Binder design against a YokE-like PH domain-containing protein

The target was a YokE-like PH domain-containing protein from Candidatus Marsarchaeota, possibly a single domain of it.

Target sequence: MATSFIFDTRYKLMEEKELSQHIKKIQKFLLPGERVLVVATQSRWKRGGKFINPGTIYATDRRLIIRDPYTLGLRADITIIPYDKITGVRVKKGLLSTSLEITAAGLEGGKSAVIKWGEGGVGEIDAIDSEKAERIASLIGGQAGRVNAQVQNVSVAEELEKLAQLREKGVITEEEFQELKAKLIKSQQNF

Starting minibinder: QKPKFVIENGIIRMNERAVEEFFDYSDEQGADDFLNDESLSLEERQRRHEELERNFFERLRERRQ

Co-folded model of the target and the binder:
Amino acid sequence: MATSFIFDTRYKLMEEKELSQHIKKIQKFLLPGERVLVVATQSRWKRGGKFINPGTIYATDRRLIIRDPYTLGLRADITIIPYDKITGVRVKKGLLSTSLEITAAGLEGGKSAVIKWGEGGVGEIDAIDSEKAERIASLIGGQAGRVNAQVQNVSVAEELEKLAQLREKGVITEEEFQELKAKLIKSQQNF
Amino acid sequence: QKPKFVIENGIIRMNERAVEEFFDYSDEQGADDFLNDESLSLEERQRRHEELERNFFERLRERRQ
Repeated sequence: MATSFIFDTRYKLMEEKELSQHIKKIQKFLLPGERVLVVATQSRWKRGGKFINPGTIYATDRRLIIRDPYTLGLRADITIIPYDKITGVRVKKGLLSTSLEITAAGLEGGKSAVIKWGEGGVGEIDAIDSEKAERIASLIGGQAGRVNAQVQNVSVAEELEKLAQLREKGVITEEEFQELKAKLIKSQQNF
Repeated sequence: QKPKFVIENGIIRMNERAVEEFFDYSDEQGADDFLNDESLSLEERQRRHEELERNFFERLRERRQ
């Protein structure tokens, strides 16, 4: 019991330090009294492909702040989206990763490595933790005046298309693509 | 060339240079002083922060031609 308590305390201190380091990077943008409630960092691919610096999504009690880092992560683009400008939010759960899809007028035609903007102001944030994606969607739904947070299971075909795009961008190699494709197809074959 | 910043429908997008300029501007204006001034109400500190942001973006817009 005492050993378990000491271990829990050390784990919480490490998590708090990492959280504090993330918040510090956008702290000058926070309004007095504004609180960061969720910090979600995109996953990295660690195999032999091209490495994309992961972005970080900060969900506060008022808005999203999205940090899209450049080389070495010392500098970054910043996007700030008030919750009342978001008209739709969806958590897209696949077998390999989870994405957060948001809809906001005024984001059409924008470019970001963190948010991939499509038609109609629909943006997608890939490869974030599923629990954190759901917490962010809940915050948006609760703060944006009755925007319904939706959860969608992603089809195998859609996940395969995303894998092919990662290969085209050089994020994963051909060998990595074939390995992940095989894993995805095997997972679809429920016994 | 990507623009340093865009503000549309209340959504702010800043490239890395505008972000660095905002950090420098915030420091030059002594933002830490009013943010930490307990004699100011939370509402007044918020108002000054919003004013600092507004002045920064107006300054940035004027430089763009």

All structures and binding outcomes here were predicted by computer, and none was measured.

Trial 1. Glu16 to Leu, in the binder's first helix, left predicted binding about the same. Leucine kept the packing on the target's Tyr70 and Arg75 and the backbone hydrogen bond to Asp77, but lost a hydrogen bond to Tyr70 and the contact with Ala76. Removing a negative charge near Asp77 may have offset those losses. The starting design remained the running best.

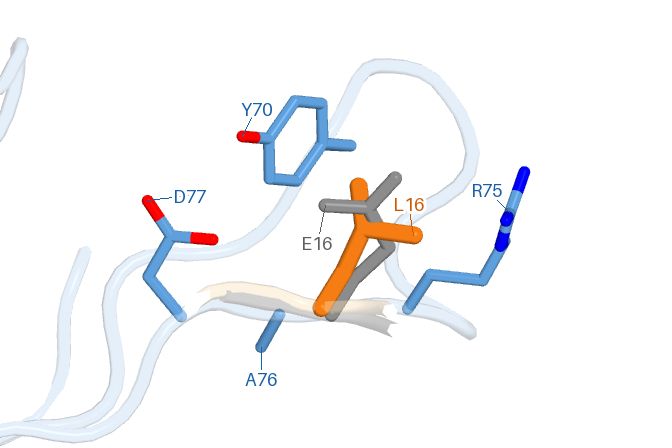
Glu16 to Leu beside target Tyr70, Arg75, Ala76 and Asp77, with the old side chain gray, the new one orange and the target's residues blue. These views use one predicted model apiece and draw its polar contacts as dashes; a bond that most other predictions lack is treated as absent in the text.

Trial 2. With Glu20 to Gln, also in the first helix, the binder was predicted to bind more tightly. Both side chains packed against the target's Arg75, so the contacts did not explain why a neutral amide did better than an acid beside a positive charge. This became the running best.

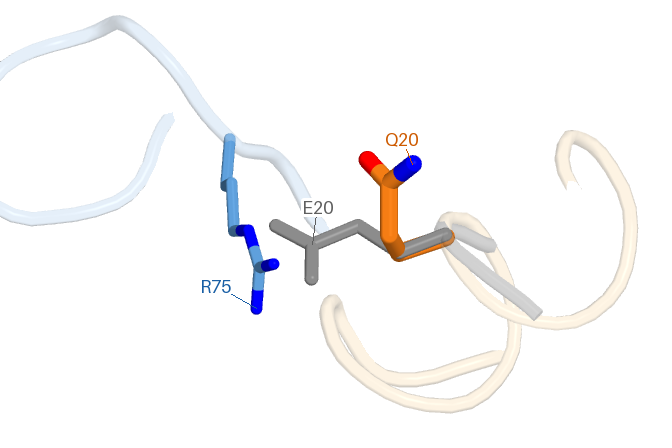
Glu20 to Gln beside target Arg75.

Trial 3. Glu8 to Asp, Arg13 to Glu, Gln20 to Asn and Phe23 to Tyr together made the design far less likely to bind, by the model. No reliable bound structure emerged. Previously, the binder's Glu8 had grazed target Gly106, Arg13 had rested on Thr79, Gln20 on Arg75, and Phe23 on Lys28 and Phe29. Shorter side chains, a reversed charge and an added hydroxyl arrived at once, so none could be singled out.

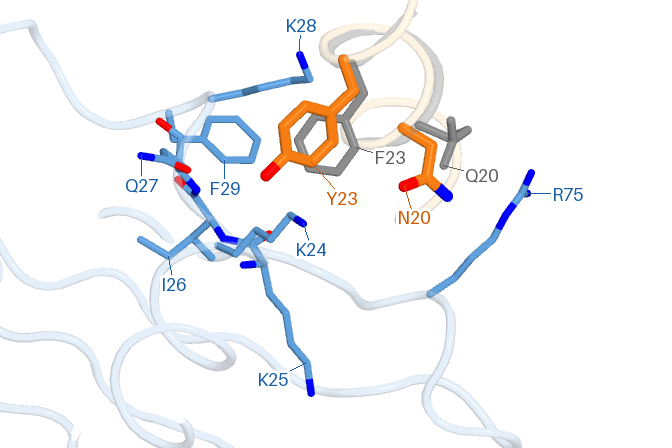
Phe23 to Tyr and Gln20 to Asn, overlaid on the earlier pose, with target Lys28, Phe29 and Arg75 among the residues drawn.

Trial 4. Asn15 to Ser, in the loop before the binder's first helix, was predicted to diminish binding greatly. Asparagine had only brushed the target's Ala76 and Asp77, and serine made no consistent contact. So small a loss hardly accounted for the result. Asparagine often caps the start of a helix and may have shaped this junction, although serine can do that too.

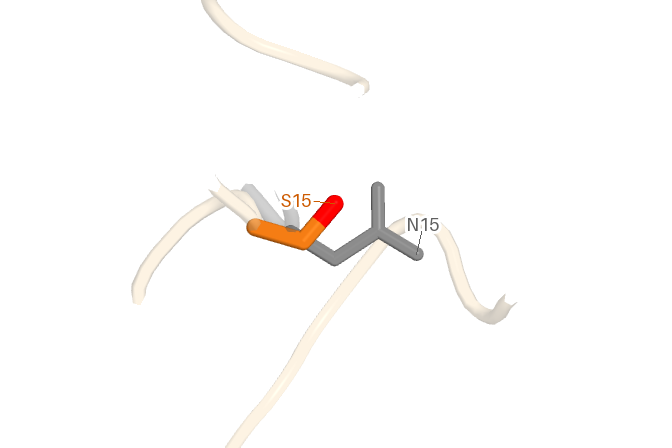
Asn15 to Ser, with the old binder overlaid on the new pose and no target residue near enough to draw.

Trial 5. Glu8 to Asp, Gly10 to Leu, Arg13 to Lys and Glu53 to Arg gave what was expected to be a much weaker binder, and the model could not place it with confidence. Arg13 had packed on target Thr79, while the other three had touched the target only lightly. Gly10 lay in the loop between the binder's strands, near target Ile80, Pro82 and Lys85. Leucine could have crowded that spot or strained the turn, but it was not tested alone.

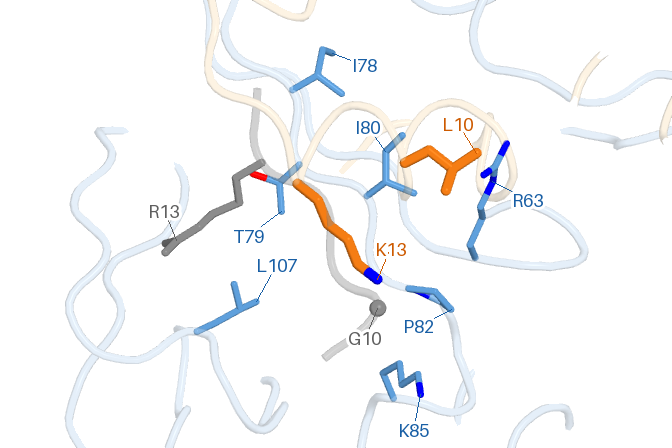
Arg13 to Lys and Gly10 to Leu, overlaid on the earlier pose near target Thr79, Ile80, Pro82 and Lys85.

Trial 6. After Asn9 to Asp, Ile11 to Val, Phe23 to Leu and Leu35 to Ala, the modelled interaction got much weaker, and the binder sat in a different pose. Its Asn9 had hydrogen-bonded to the backbone of target Ala105, Ile11 had packed on Ile81, Lys85 and Leu107, Phe23 on Lys28 and Phe29, and Leu35 on Pro32. Now Val11 met target Lys93, Val154 and Glu159, Asp9 grazed Lys93, Leu23 lay on Trp45, and the Ala35 backbone bonded to Tyr70. Trimming three hydrophobic side chains at once may have loosened the original fit.

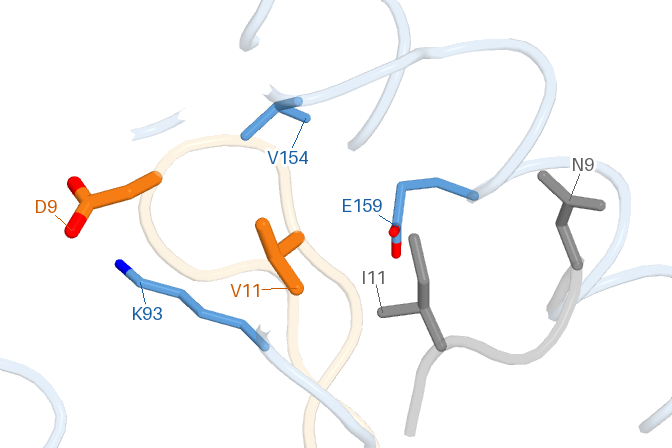
Ile11 to Val and Asn9 to Asp near target Lys93, Val154 and Glu159, with the old binder overlaid on the new pose.

Trial 7. Phe22 to Ile, in the first helix, was predicted to make binding much weaker. The ring had covered both Lys28 and Phe29 on a target helix, whereas isoleucine reached only Phe29. The binder's His49 also lost its hydrogen bond to the Lys28 backbone, and new packing of binder Met14 on target Ile78 did not compensate. A broad, flat ring probably spanned the lysine's hydrocarbon stem and the neighbouring aromatic better than a branched chain.

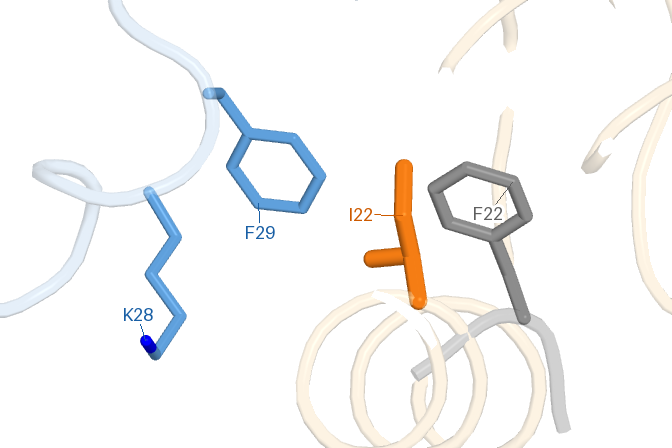
Phe22 to Ile beside target Lys28 and Phe29.

Trial 8. Leu42 to Gln, in the binder's third helix, left the design much less likely to bind, by the model. Glutamine still packed on the target's Pro32, but the binder's Gln46 lost its hydrogen bond to that proline's backbone. The nonpolar proline ring probably suited leucine better, and leucine may have held the helix in position for that bond.

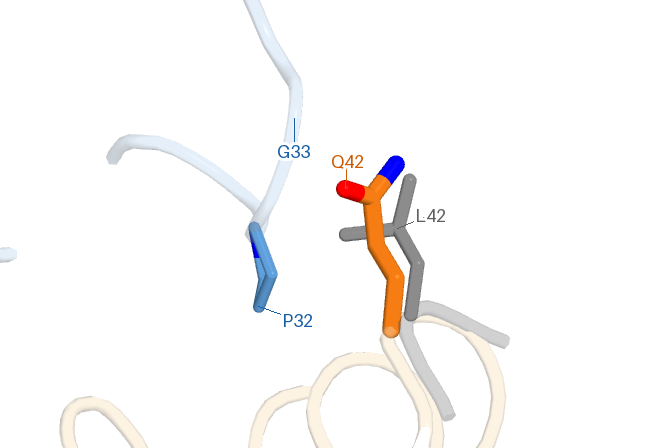
Leu42 to Gln beside target Pro32 and Gly33.

Trial 9. Ile11 to Lys, Asn15 to His, Glu16 to His and Phe22 to Ala were together predicted to diminish binding sharply, and yielded no dependable pose. The set put a charge where binder Ile11 had met target Ile81, Lys85 and Leu107, and removed the ring lying on Lys28 and Phe29. It also replaced the sensitive Asn15 and took away the salt bridge that Glu16 made with target Arg75 in the running best. Any of these could have contributed.

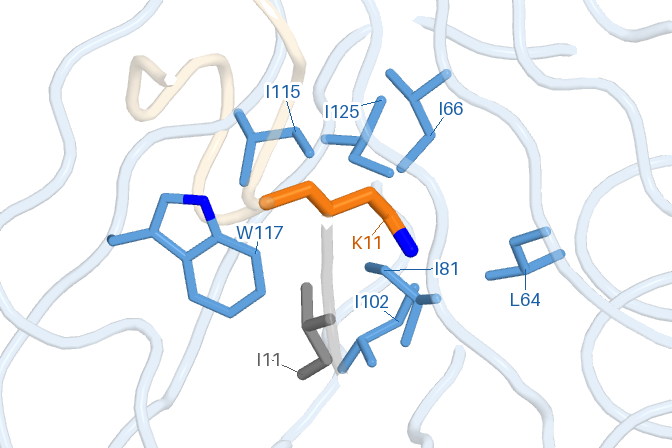
Ile11 to Lys, overlaid on the earlier pose, with target Ile81, Ile102 and Trp117 among the residues drawn.

Trial 10. With Phe22 to Asp alone, the design was expected to be a far weaker binder. The packing on target Lys28 and Phe29 gave way to no convincing pose at all. An acid might in principle pair with the lysine, but as with isoleucine, the result suggested that this position needed the ring's broad nonpolar surface.

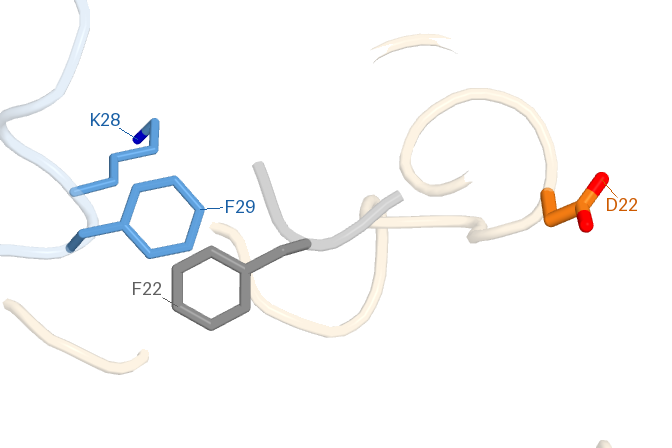
Phe22 to Asp, overlaid on the earlier pose beside target Lys28 and Phe29.

Trial 11. The modelled interaction weakened greatly with Arg13 to Glu, Phe23 to Gln, Leu35 to Phe and Glu53 to Gly, and the binder's placement became uncertain. These positions had met target Thr79, the Lys28–Phe29 pair, Pro32 and, faintly, Phe29 and Leu31, respectively. Glycine could have destabilised the third helix, or phenylalanine crowded Pro32. As in trials 3 and 5, Arg13 was replaced only alongside other changes, so its share was unknown.

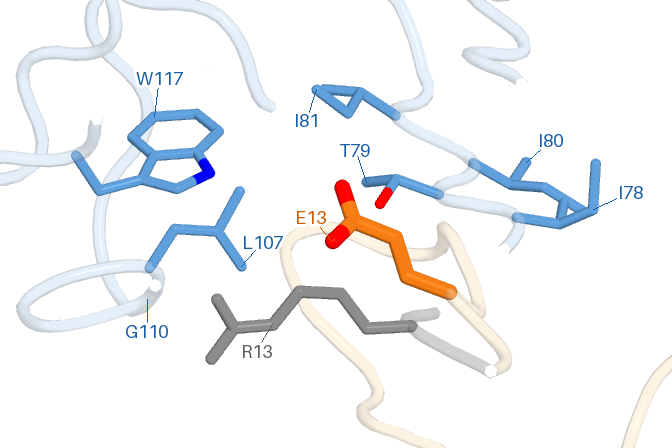
Arg13 to Glu, overlaid on the earlier pose near target Ile78, Thr79, Ile80 and Leu107.

Trial 12. Asn15 to Arg, Gln20 to Met, Asp27 to Tyr and Leu42 to Ile produced a design predicted to bind far more weakly, with no trustworthy pose. The binder gave up the acid that had paired with target Lys28, and its side chains facing Arg75 and Pro32 were altered. Positions 15 and 42 had each been sensitive alone, so the lost salt bridge was only one possible cause.

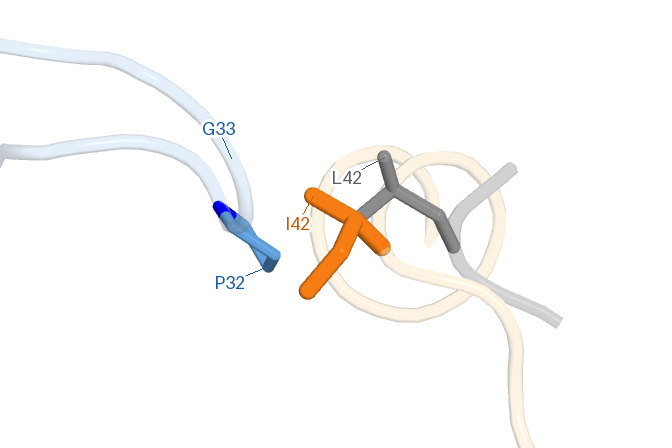
Leu42 to Ile, overlaid on the earlier pose beside target Pro32 and Gly33.

Trial 13. Gln20 to Glu, Phe22 to Tyr, Tyr25 to Phe and Glu50 to Arg made binding far less likely, by the model, which settled on no clear pose. The first change undid trial 2, and the second added a hydroxyl to the ring on target Lys28 and Phe29. The binder's Tyr25 had made no lasting contact and Glu50 had only skimmed target Leu31, so those changes might have acted through its own fold. The effects could not be separated.

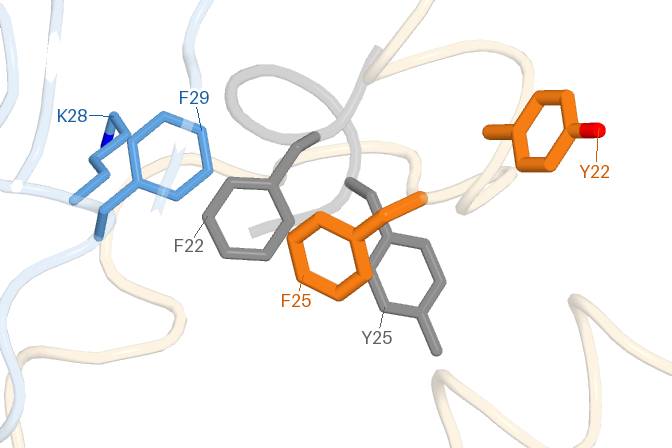
Phe22 to Tyr and Tyr25 to Phe, overlaid on the earlier pose near target Lys28 and Phe29.

Trial 14. Arg45 to Glu, in the third helix, was predicted to diminish binding severely. Arginine had packed on target Pro32, while the variant had no reliable pose. Glutamate offered a shorter stem to lay against the proline, and reversing the charge may also have upset the binder's acid-rich helices.

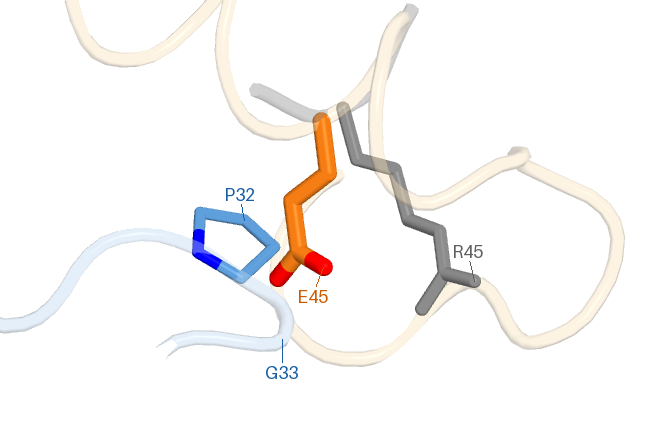
Arg45 to Glu, overlaid on the earlier pose beside target Pro32 and Gly33.

Trial 15. Gln46 to Tyr, at the next position, was expected to give a much weaker binder. Glutamine had both packed on target Pro32 and hydrogen-bonded to its backbone, and with tyrosine the model could not place the binder confidently. The bulkier, stiffer side chain probably could not reproduce that bond.

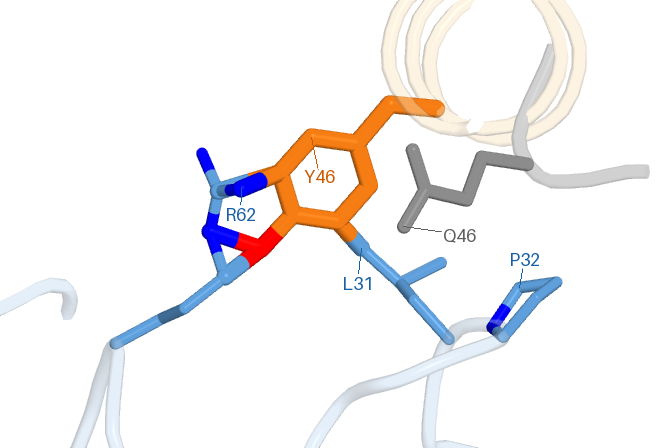
Gln46 to Tyr near target Leu31, Pro32 and Arg62.

Trial 16. Glu8 to Leu, Asn9 to Asp, Phe23 to Gln and Leu35 to Ala were together predicted to boost binding. Leu8, on the binder's first strand, packed on target Gly106, which glutamate had only grazed. Asp9 lost the hydrogen bond to the Ala105 backbone and lay lightly against target Lys85, Ala105 and Gly106. Gln23 kept target Lys28 but let go of Phe29, and Ala35 still met Pro32. Elsewhere, binder Asp32 gained a salt bridge with Lys28 and Met14 packed on Ile78, while His49 lost its bond to the Lys28 backbone. The added packing and charge pairing may have outweighed the losses, but no single change could be credited. Three of the four had appeared in trial 6 or 11, so their company evidently mattered. This became the running best.

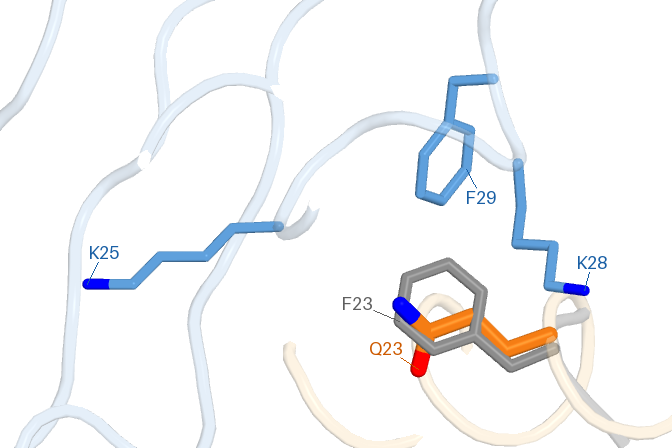
Phe23 to Gln beside target Lys25, Lys28 and Phe29.

Trial 17. With Arg17 to Lys, Phe22 to Trp, Gln46 to Tyr and Glu53 to Asp, the modelled interaction got weaker. Trp22 kept the packing on target Lys28 and Phe29 and added a hydrogen bond to the Lys28 backbone. Tyr46, however, left Pro32 and its backbone bond for target Leu31 and Arg62. Lys17 brought a positive charge near target Arg75, where arginine had made no regular contact, and Asp53 only brushed Leu31. Binder Ile11 also lost target Lys85, and Met14 lost Ile78. Given trial 15, tyrosine was a plausible contributor, and tryptophan's own value stayed unknown.

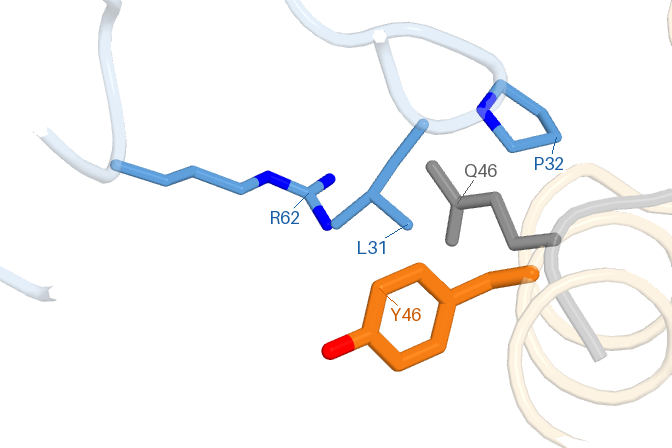
Gln46 to Tyr beside target Leu31, Pro32 and Arg62.

The best design overall came from trial 16, carrying Glu8 to Leu, Asn9 to Asp, Glu20 to Gln, Phe23 to Gln and Leu35 to Ala. It was predicted to bind far more tightly than the starting design, with a confidently modelled interface.

Final sequence: QKPKFVILDGIIRMNERAVQEFQDYSDEQGADDFANDESLSLEERQRRHEELERNFFERLRERRQ

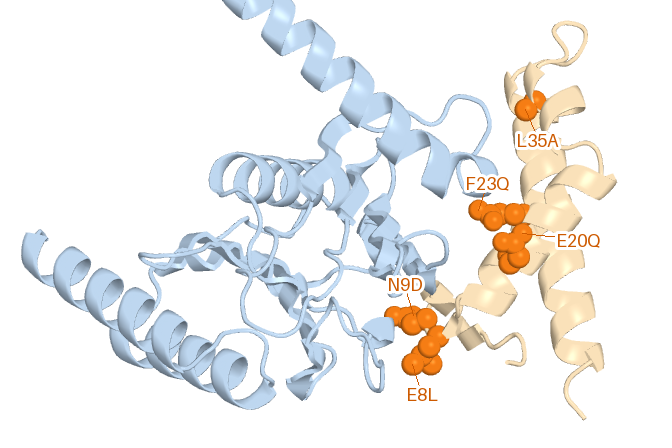
The final complex, with the target pale blue, the binder pale orange and the side chains that differ from the start shown as orange spheres.

The predictions favored a binder that held three parts of this target. Along the target's strand, binder Ile12 and Met14 made backbone hydrogen bonds with Ile80 and Ile78. Nonpolar side chains flanked this pairing, with binder Ile11 on Ile81, Lys85, Gly106 and Leu107, Leu8 on Gly106, and Met14 and Val19 on Phe29 and Ile78. Binder Arg13 rested on Thr79, and Glu16 paired with Arg75, although leucine had served about as well at 16. Asparagine was preferred to serine at 15, and glutamine to glutamate at 20.

At the target's Lys28 and Phe29, the predictions favored an aromatic ring at binder position 22, with phenylalanine best supported. The best design also set binder Asp27 and Asp32 against the lysine's charge, and accommodated glutamine at 23.

Around the target's Pro32, the model preferred nonpolar leucine at binder position 42, long-stemmed arginine at 45 and a glutamine at 46 that bonded to the proline's backbone, with Ala35 and His49 completing the packing. The clearest things to avoid, each predicted to be very costly alone, were serine at 15, isoleucine or aspartate at 22, glutamine at 42, glutamate at 45 and tyrosine at 46.